Designing a minibinder against a Parcubacteria histidine kinase

A methionine on one of the target's helices sat at the centre of this site, offering a binder its long, flexible, oily side chain. Two more methionines shared its helix, and beside it ran a strand with two tyrosines and backbone available for hydrogen bonding. The target was a PAS/PAC sensor hybrid histidine kinase from the Parcubacteria group, or possibly one domain of it.

Target sequence: MTDTKKHTVLVVEDEMATALAMGSALEQEGYEVLRAADGEEGLRVALEKHPEVLLVDLKLPKMSGMDMIHALREDAWGKTARVVILTNVSDMGSLQAAMMNDTFYYLIKSDSSVADVIRAVATQLAPSA

Starting binder, 63 residues: SRIVAEAERKNAAVLASPLSPAEKRRRIRQISVDGLDEMRRQGAPVRELVDGFNRWNQLIAAQ

That central methionine was M99. The binder's second helix lay along target M92, Q96, M99 and M100, while its third reached across to the strand carrying Y105, Y106 and I108. Each round made swaps in the binder's parent sequence, meaning the best design up to that point. Nothing was measured in a laboratory; all structures and outcomes were computational predictions.

Round 1. The first swaps were F53L/I60E. Binder F53 had nestled among target L95, A98, M99 and Y106, and binder I60 had rested on M99. The variant was predicted to bind worse, and it could not be placed reliably on the target. A charge beside the methionine may have been costly, but so may the loss of the aromatic ring.

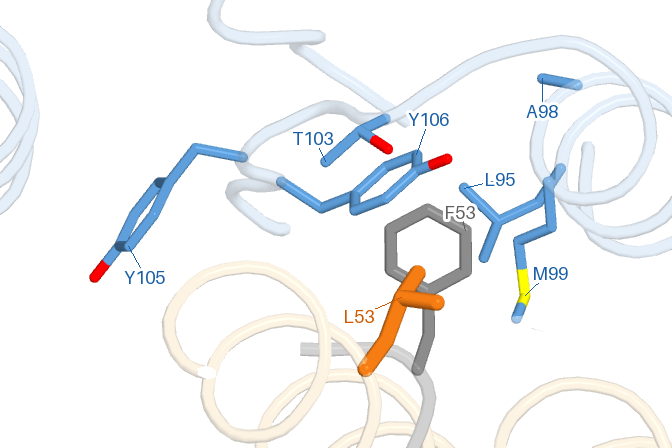
F53L near target L95, A98, M99 and Y106, with the old side chain gray, the new one orange and the target's residues blue. Dashes in these pictures mark polar contacts in a single prediction; only those that persist from model to model count as bonds in the text.

Round 2. L36N/R47Y replaced a leucine that had leaned on target M92 and an arginine that had formed a salt bridge with target D111. The calculation disfavored the pair. No dependable binding geometry emerged, perhaps because a hydrophobic contact and a charge pair were given up together.

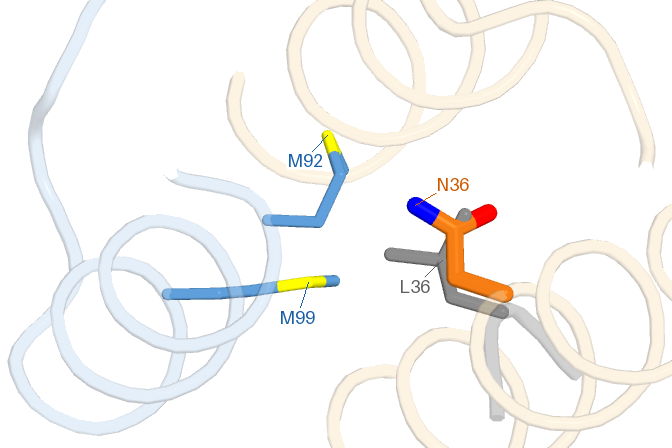
L36N beside target M92 and M99.

Round 3. In S32E/R47W, the serine had touched target M99, and the arginine was again the partner of target D111. This design underperformed in silico, with its position left uncertain. Glutamate could have been a poor neighbour for methionine, and tryptophan could not form a salt bridge.

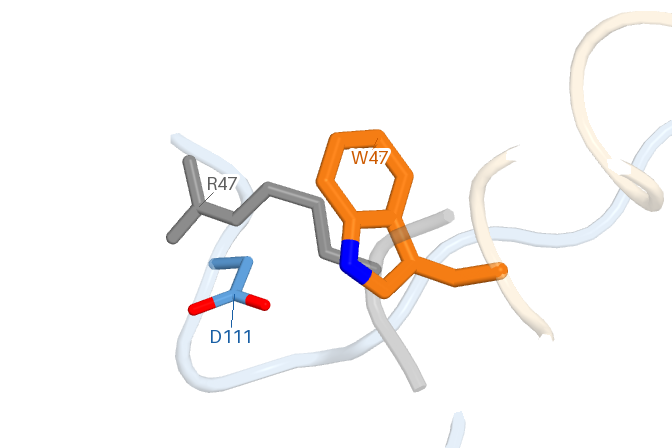
R47W near target D111, with the variant laid onto the parent's pose.

Round 4. R47Y/N57F altered that same arginine along with an asparagine that had hydrogen-bonded to the backbone of target T103 and F104. The swaps were expected to reduce affinity. The model settled on no clear arrangement, so the removal of polar contacts at both positions was only a possible cause.

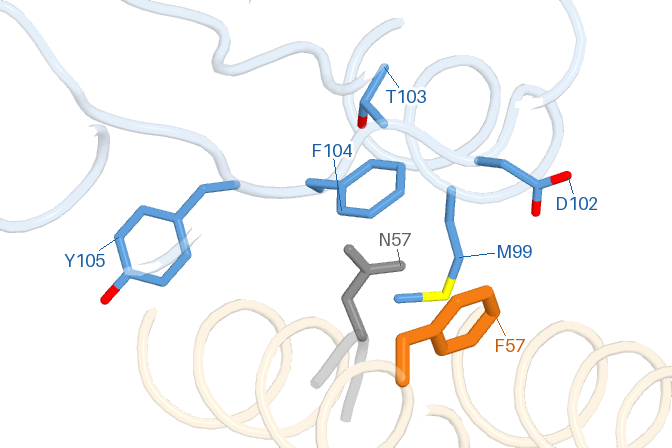
N57F laid onto the parent's pose, near target M99, T103 and F104.

Round 5. Next came R40I/N54T. Binder R40 had lain against target M92, while binder N54 had touched target Y105 and hydrogen-bonded to the backbone of Y106. Predicted binding worsened, and the complex was poorly defined. Threonine, shorter and branched, may have fallen short of the strand, although its effect was not separated from the isoleucine's.

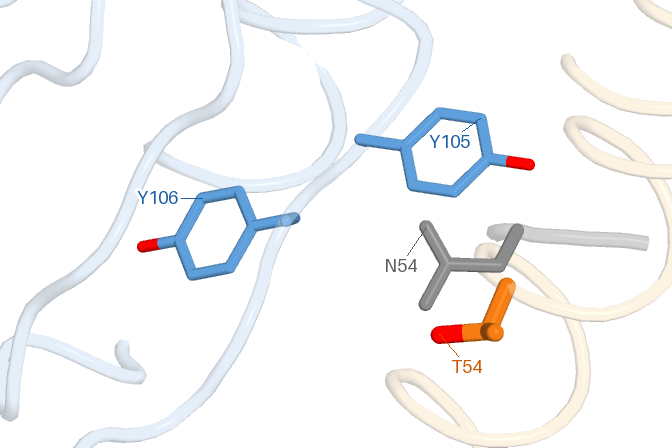
N54T beside target Y105 and Y106.

Round 6. L36S/F53Y changed the leucine on target M92 and added a hydroxyl to the ring that had sat among target L95, A98, M99 and Y106. The combination was disfavored by the calculation. Its contacts could not be trusted, but both swaps brought polar groups to a largely oily surface, which plausibly hurt.

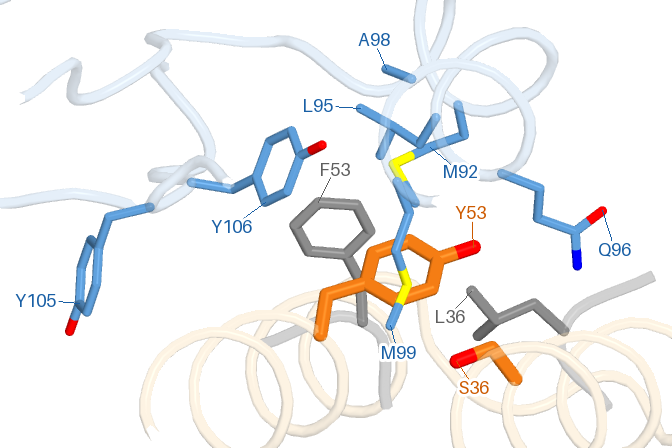
L36S/F53Y with target M92, L95, M99 and Y106.

Round 7. With R47K/N54M, the residues at stake were the partner of target D111 and the asparagine against target Y105 and Y106. The design was predicted to bind worse and found no convincing placement. Lysine kept the positive charge, whereas methionine lacked the amide that had bonded to the strand, so suspicion fell more on N54M.

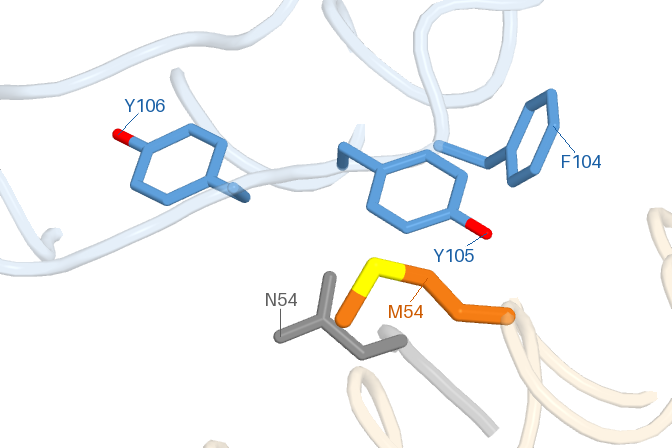
N54M next to target F104, Y105 and Y106.

Round 8. R47F/F53L put a ring where arginine had met target D111, and removed the one that had met target L95, A98, M99 and Y106. It underperformed the parent sequence in silico. With no reliable structure, the contacts offered no explanation.

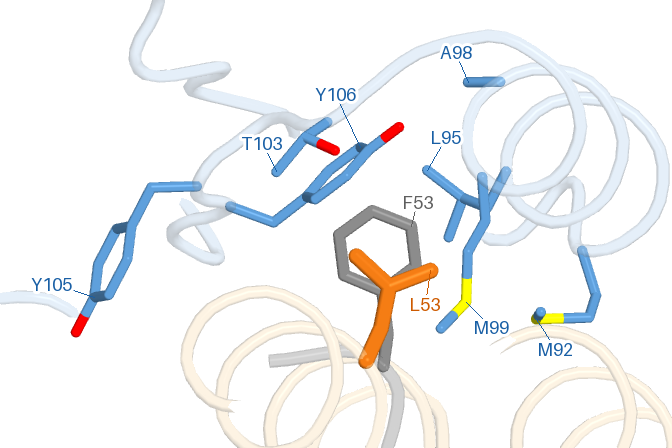
F53L among target M92, L95, M99 and Y106.

Round 9. F53Y/N54I changed two neighbours, the phenylalanine between the target's helix and strand and the asparagine bonded to target Y106. Affinity was expected to fall, and the starting design remained the parent sequence. The binding mode was unresolved, though isoleucine's inability to make a side-chain hydrogen bond may have contributed.

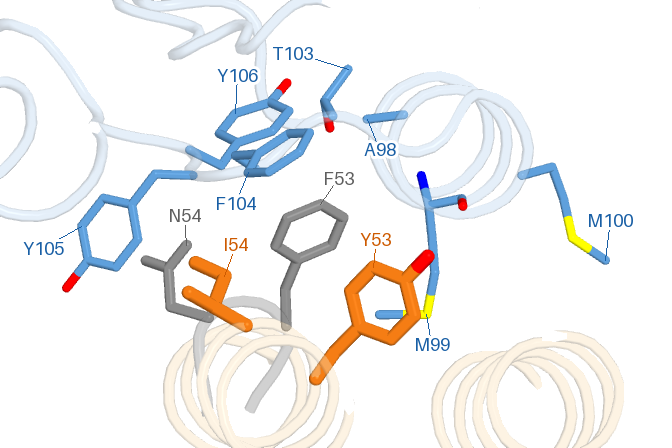
F53Y/N54I laid onto the parent's pose, near target M99, Y105 and Y106.

Round 10. R40H/F53V exchanged the arginine on target M92 and the phenylalanine on target L95, A98, M99 and Y106. The modelled interface improved greatly, and this became the parent sequence. Binder H40 still met M92, and V53 kept L95 and M99. Elsewhere, binder D37 gained a hydrogen bond to target Q96, N54 settled against target Y106, and N57 bonded to the backbone of target A98, while I60 left M99. A compact valine may have let the helices seat more closely, but the histidine arrived with it, so neither could take sole credit.

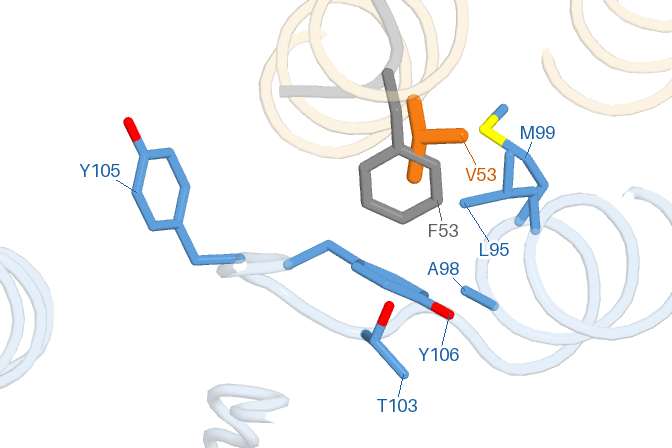
F53V facing target L95, A98, M99 and Y106.

Round 11. On this background, V33Y/N54D replaced a valine touching target Q96 and M99, and the asparagine that had contacted both target tyrosines and the Y106 backbone. The variant was predicted to bind far worse. It had no trustworthy pose. Tyrosine may have crowded the target's helix, and aspartate, unlike asparagine, had no side-chain hydrogen to donate to the strand.

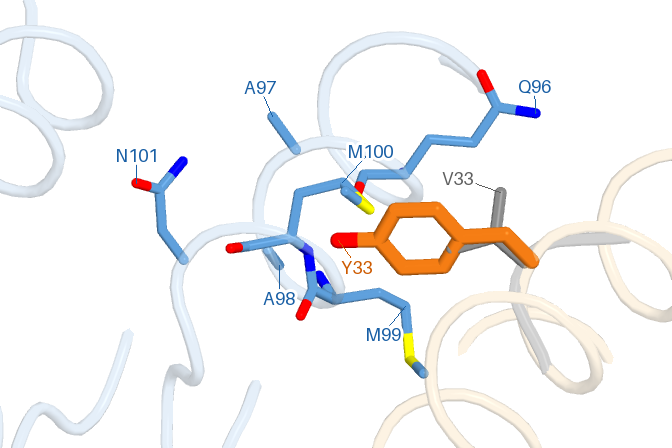
V33Y laid onto the parent's pose, beside target Q96, M99 and M100.

Round 12. Before R29Q/L36Y, binder R29 had lain on target M100 and paired with D102, and binder L36 had covered target M92 and L95. The calculation strongly disfavored the swaps, and left the binder's position in doubt. The missing charge, the bulk of the tyrosine, or both could have been responsible.

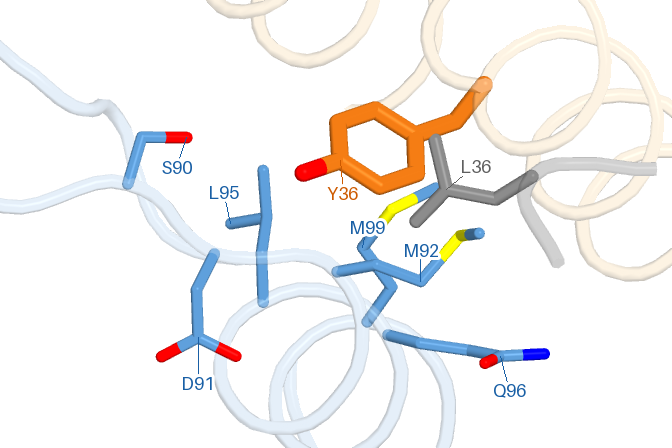
L36Y near target M92, L95, Q96 and M99.

Round 13. D37S was a single swap of the aspartate hydrogen-bonded to target Q96. Predicted binding was essentially unchanged, and the parent sequence was kept. Serine also bonded to Q96, suggesting that this contact did not need a negative charge.

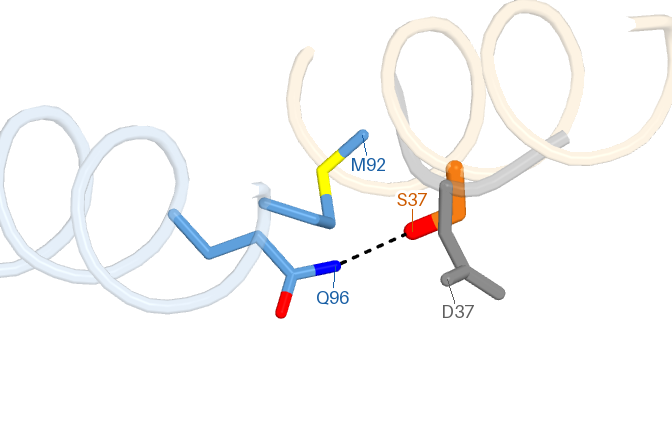
D37S with target M92 and Q96.

Round 14. N57D placed a charge where asparagine had touched target M99 and bonded to the A98 backbone and to both the backbone and side chain of T103. The modelled interface deteriorated. The aspartate only grazed target T103 and F104, and the binder shifted. Despite new contacts with target Q96 and M99, binder R29 lost its salt bridge to D102, and binder L49 and V53 came off L95. Backbone carbonyls in this region probably made poor neighbours for a carboxylate.

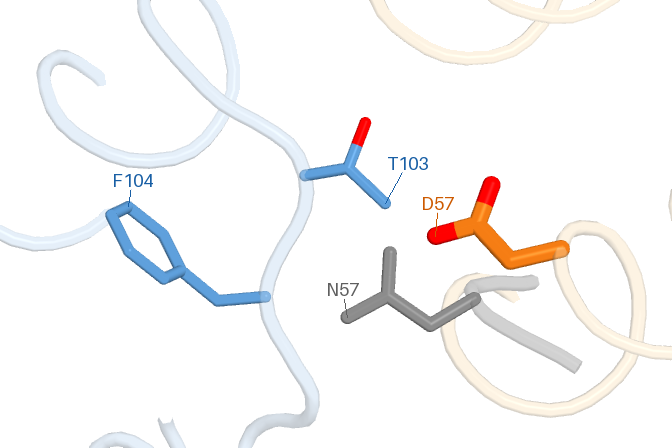
N57D near target T103 and F104, with the parent laid onto the variant's pose.

Round 15. A61P replaced an alanine near the end of the third helix that had rested on target F104. It was expected to reduce affinity sharply. Proline held no lasting contact, and the binder moved, picking up contacts with target M92, M99 and D111 but again losing the D102 salt bridge and the hold of L49 and V53 on target L95. Lacking a backbone amide hydrogen, proline may have distorted the end of the helix.

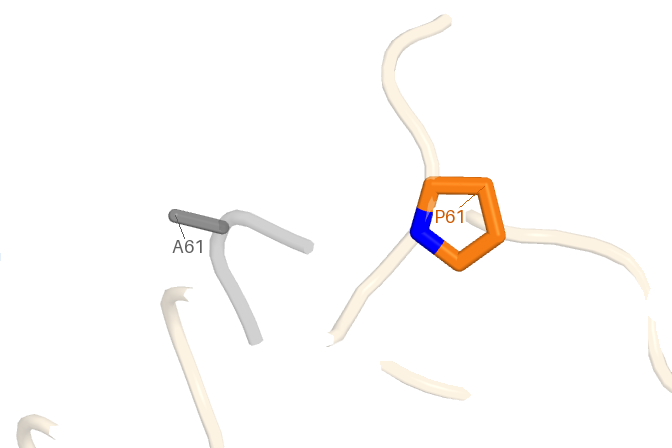
A61P, with the parent laid onto the variant's pose and no target residue close enough to draw.

Round 16. N57S shortened the asparagine that had engaged target A98, M99 and T103. The variant outperformed the parent sequence in silico and took its place. Yet serine only brushed M99 and T103, so the contacts did not explain the gain. A small, neutral side chain may simply have fitted more easily here, which would agree with the aspartate and phenylalanine results.

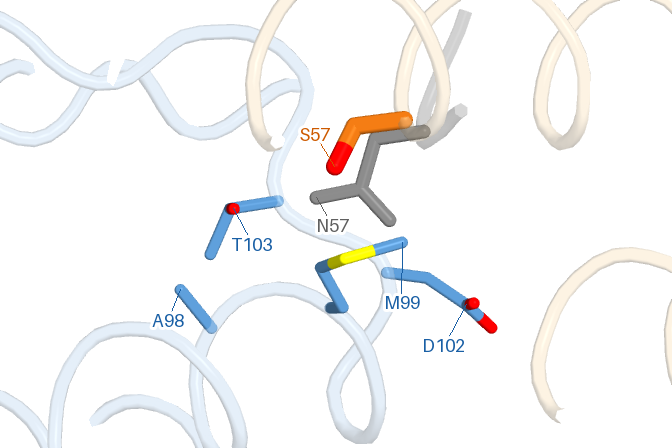
N57S beside target A98, M99, D102 and T103.

Round 17. S32G/D37Q changed the serine against target M99 and the aspartate bonded to target Q96. The design was predicted to bind better, and both swaps were carried forward. Glycine made scant contact with M99, while glutamine kept the hydrogen bond and also lay against Q96. That added packing may have helped, as might the extra room beside M99, but neither swap was tested alone.

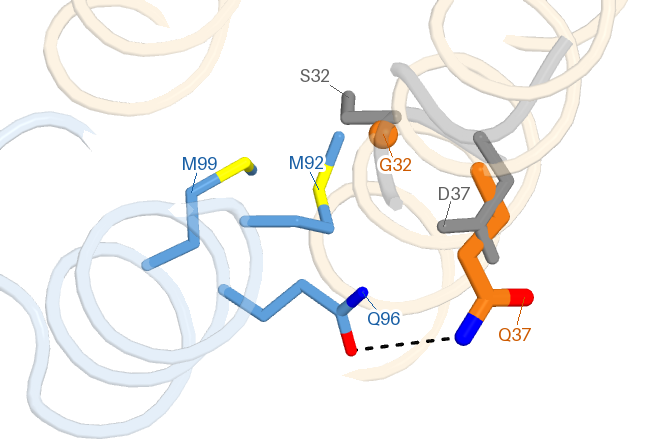
S32G/D37Q with target M92, Q96 and M99.

Round 18. R47K replaced an arginine that by now had no persistent partner on the target. The calculation showed no real preference, so the parent sequence stood. Lysine found no stable partner either, consistent with a position outside the working interface.

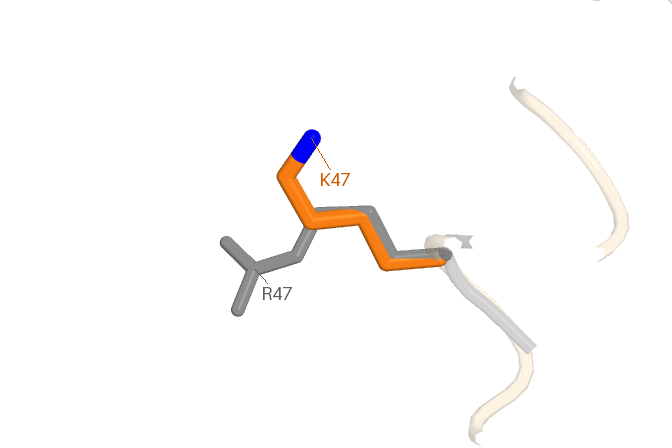
R47K, with no target residue close enough to draw.

The best design overall came from round 17 and carried S32G/D37Q/R40H/F53V/N57S. It was predicted to bind far better than the start, with a confidently modelled interface.

Final sequence: SRIVAEAERKNAAVLASPLSPAEKRRRIRQIGVDGLQEMHRQGAPVRELVDGVNRWSQLIAAQ

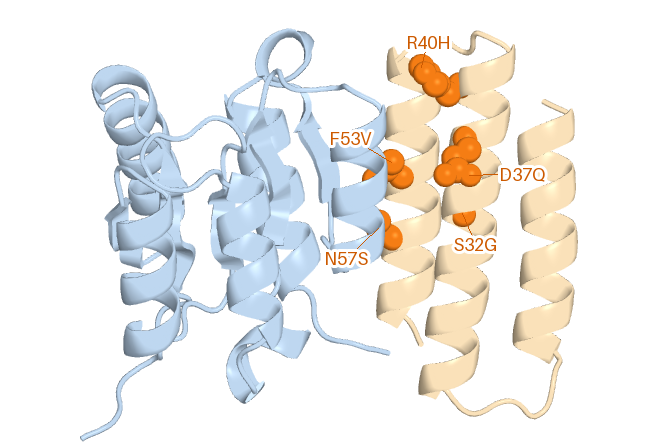
The whole final complex, with the target pale blue, the binder pale orange and the side chains that differ from the start as orange spheres.

So what did this target want from a binder? The predictions favored nonpolar cover for its methionine-rich helix. Binder L36, L49, V53 and W56 together covered target M92, L95 and M99, with H40 also on M92 and V33 on Q96 and M100. At position 53, the favored choice was a compact valine, in company with H40. Along the target's strand and the loop before it, binder V50 met Y106 and I108, Q58 met Y105, and A61 met F104.

Around that core, the predictions favored a few well-placed polar groups on the binder: arginine at 29 for target D102, glutamine at 37 for Q96 (together with glycine at 32), asparagine at 54 for the Y106 backbone, and a small, neutral serine at 57, which bonded to the T103 backbone in the final model. The clearest things to avoid were aspartate at 57 and proline at 61, each disfavored on its own. Every design that replaced L36 or N54 also underperformed in silico, though always alongside a second swap, so the predictions more tentatively favored leaving those two in place.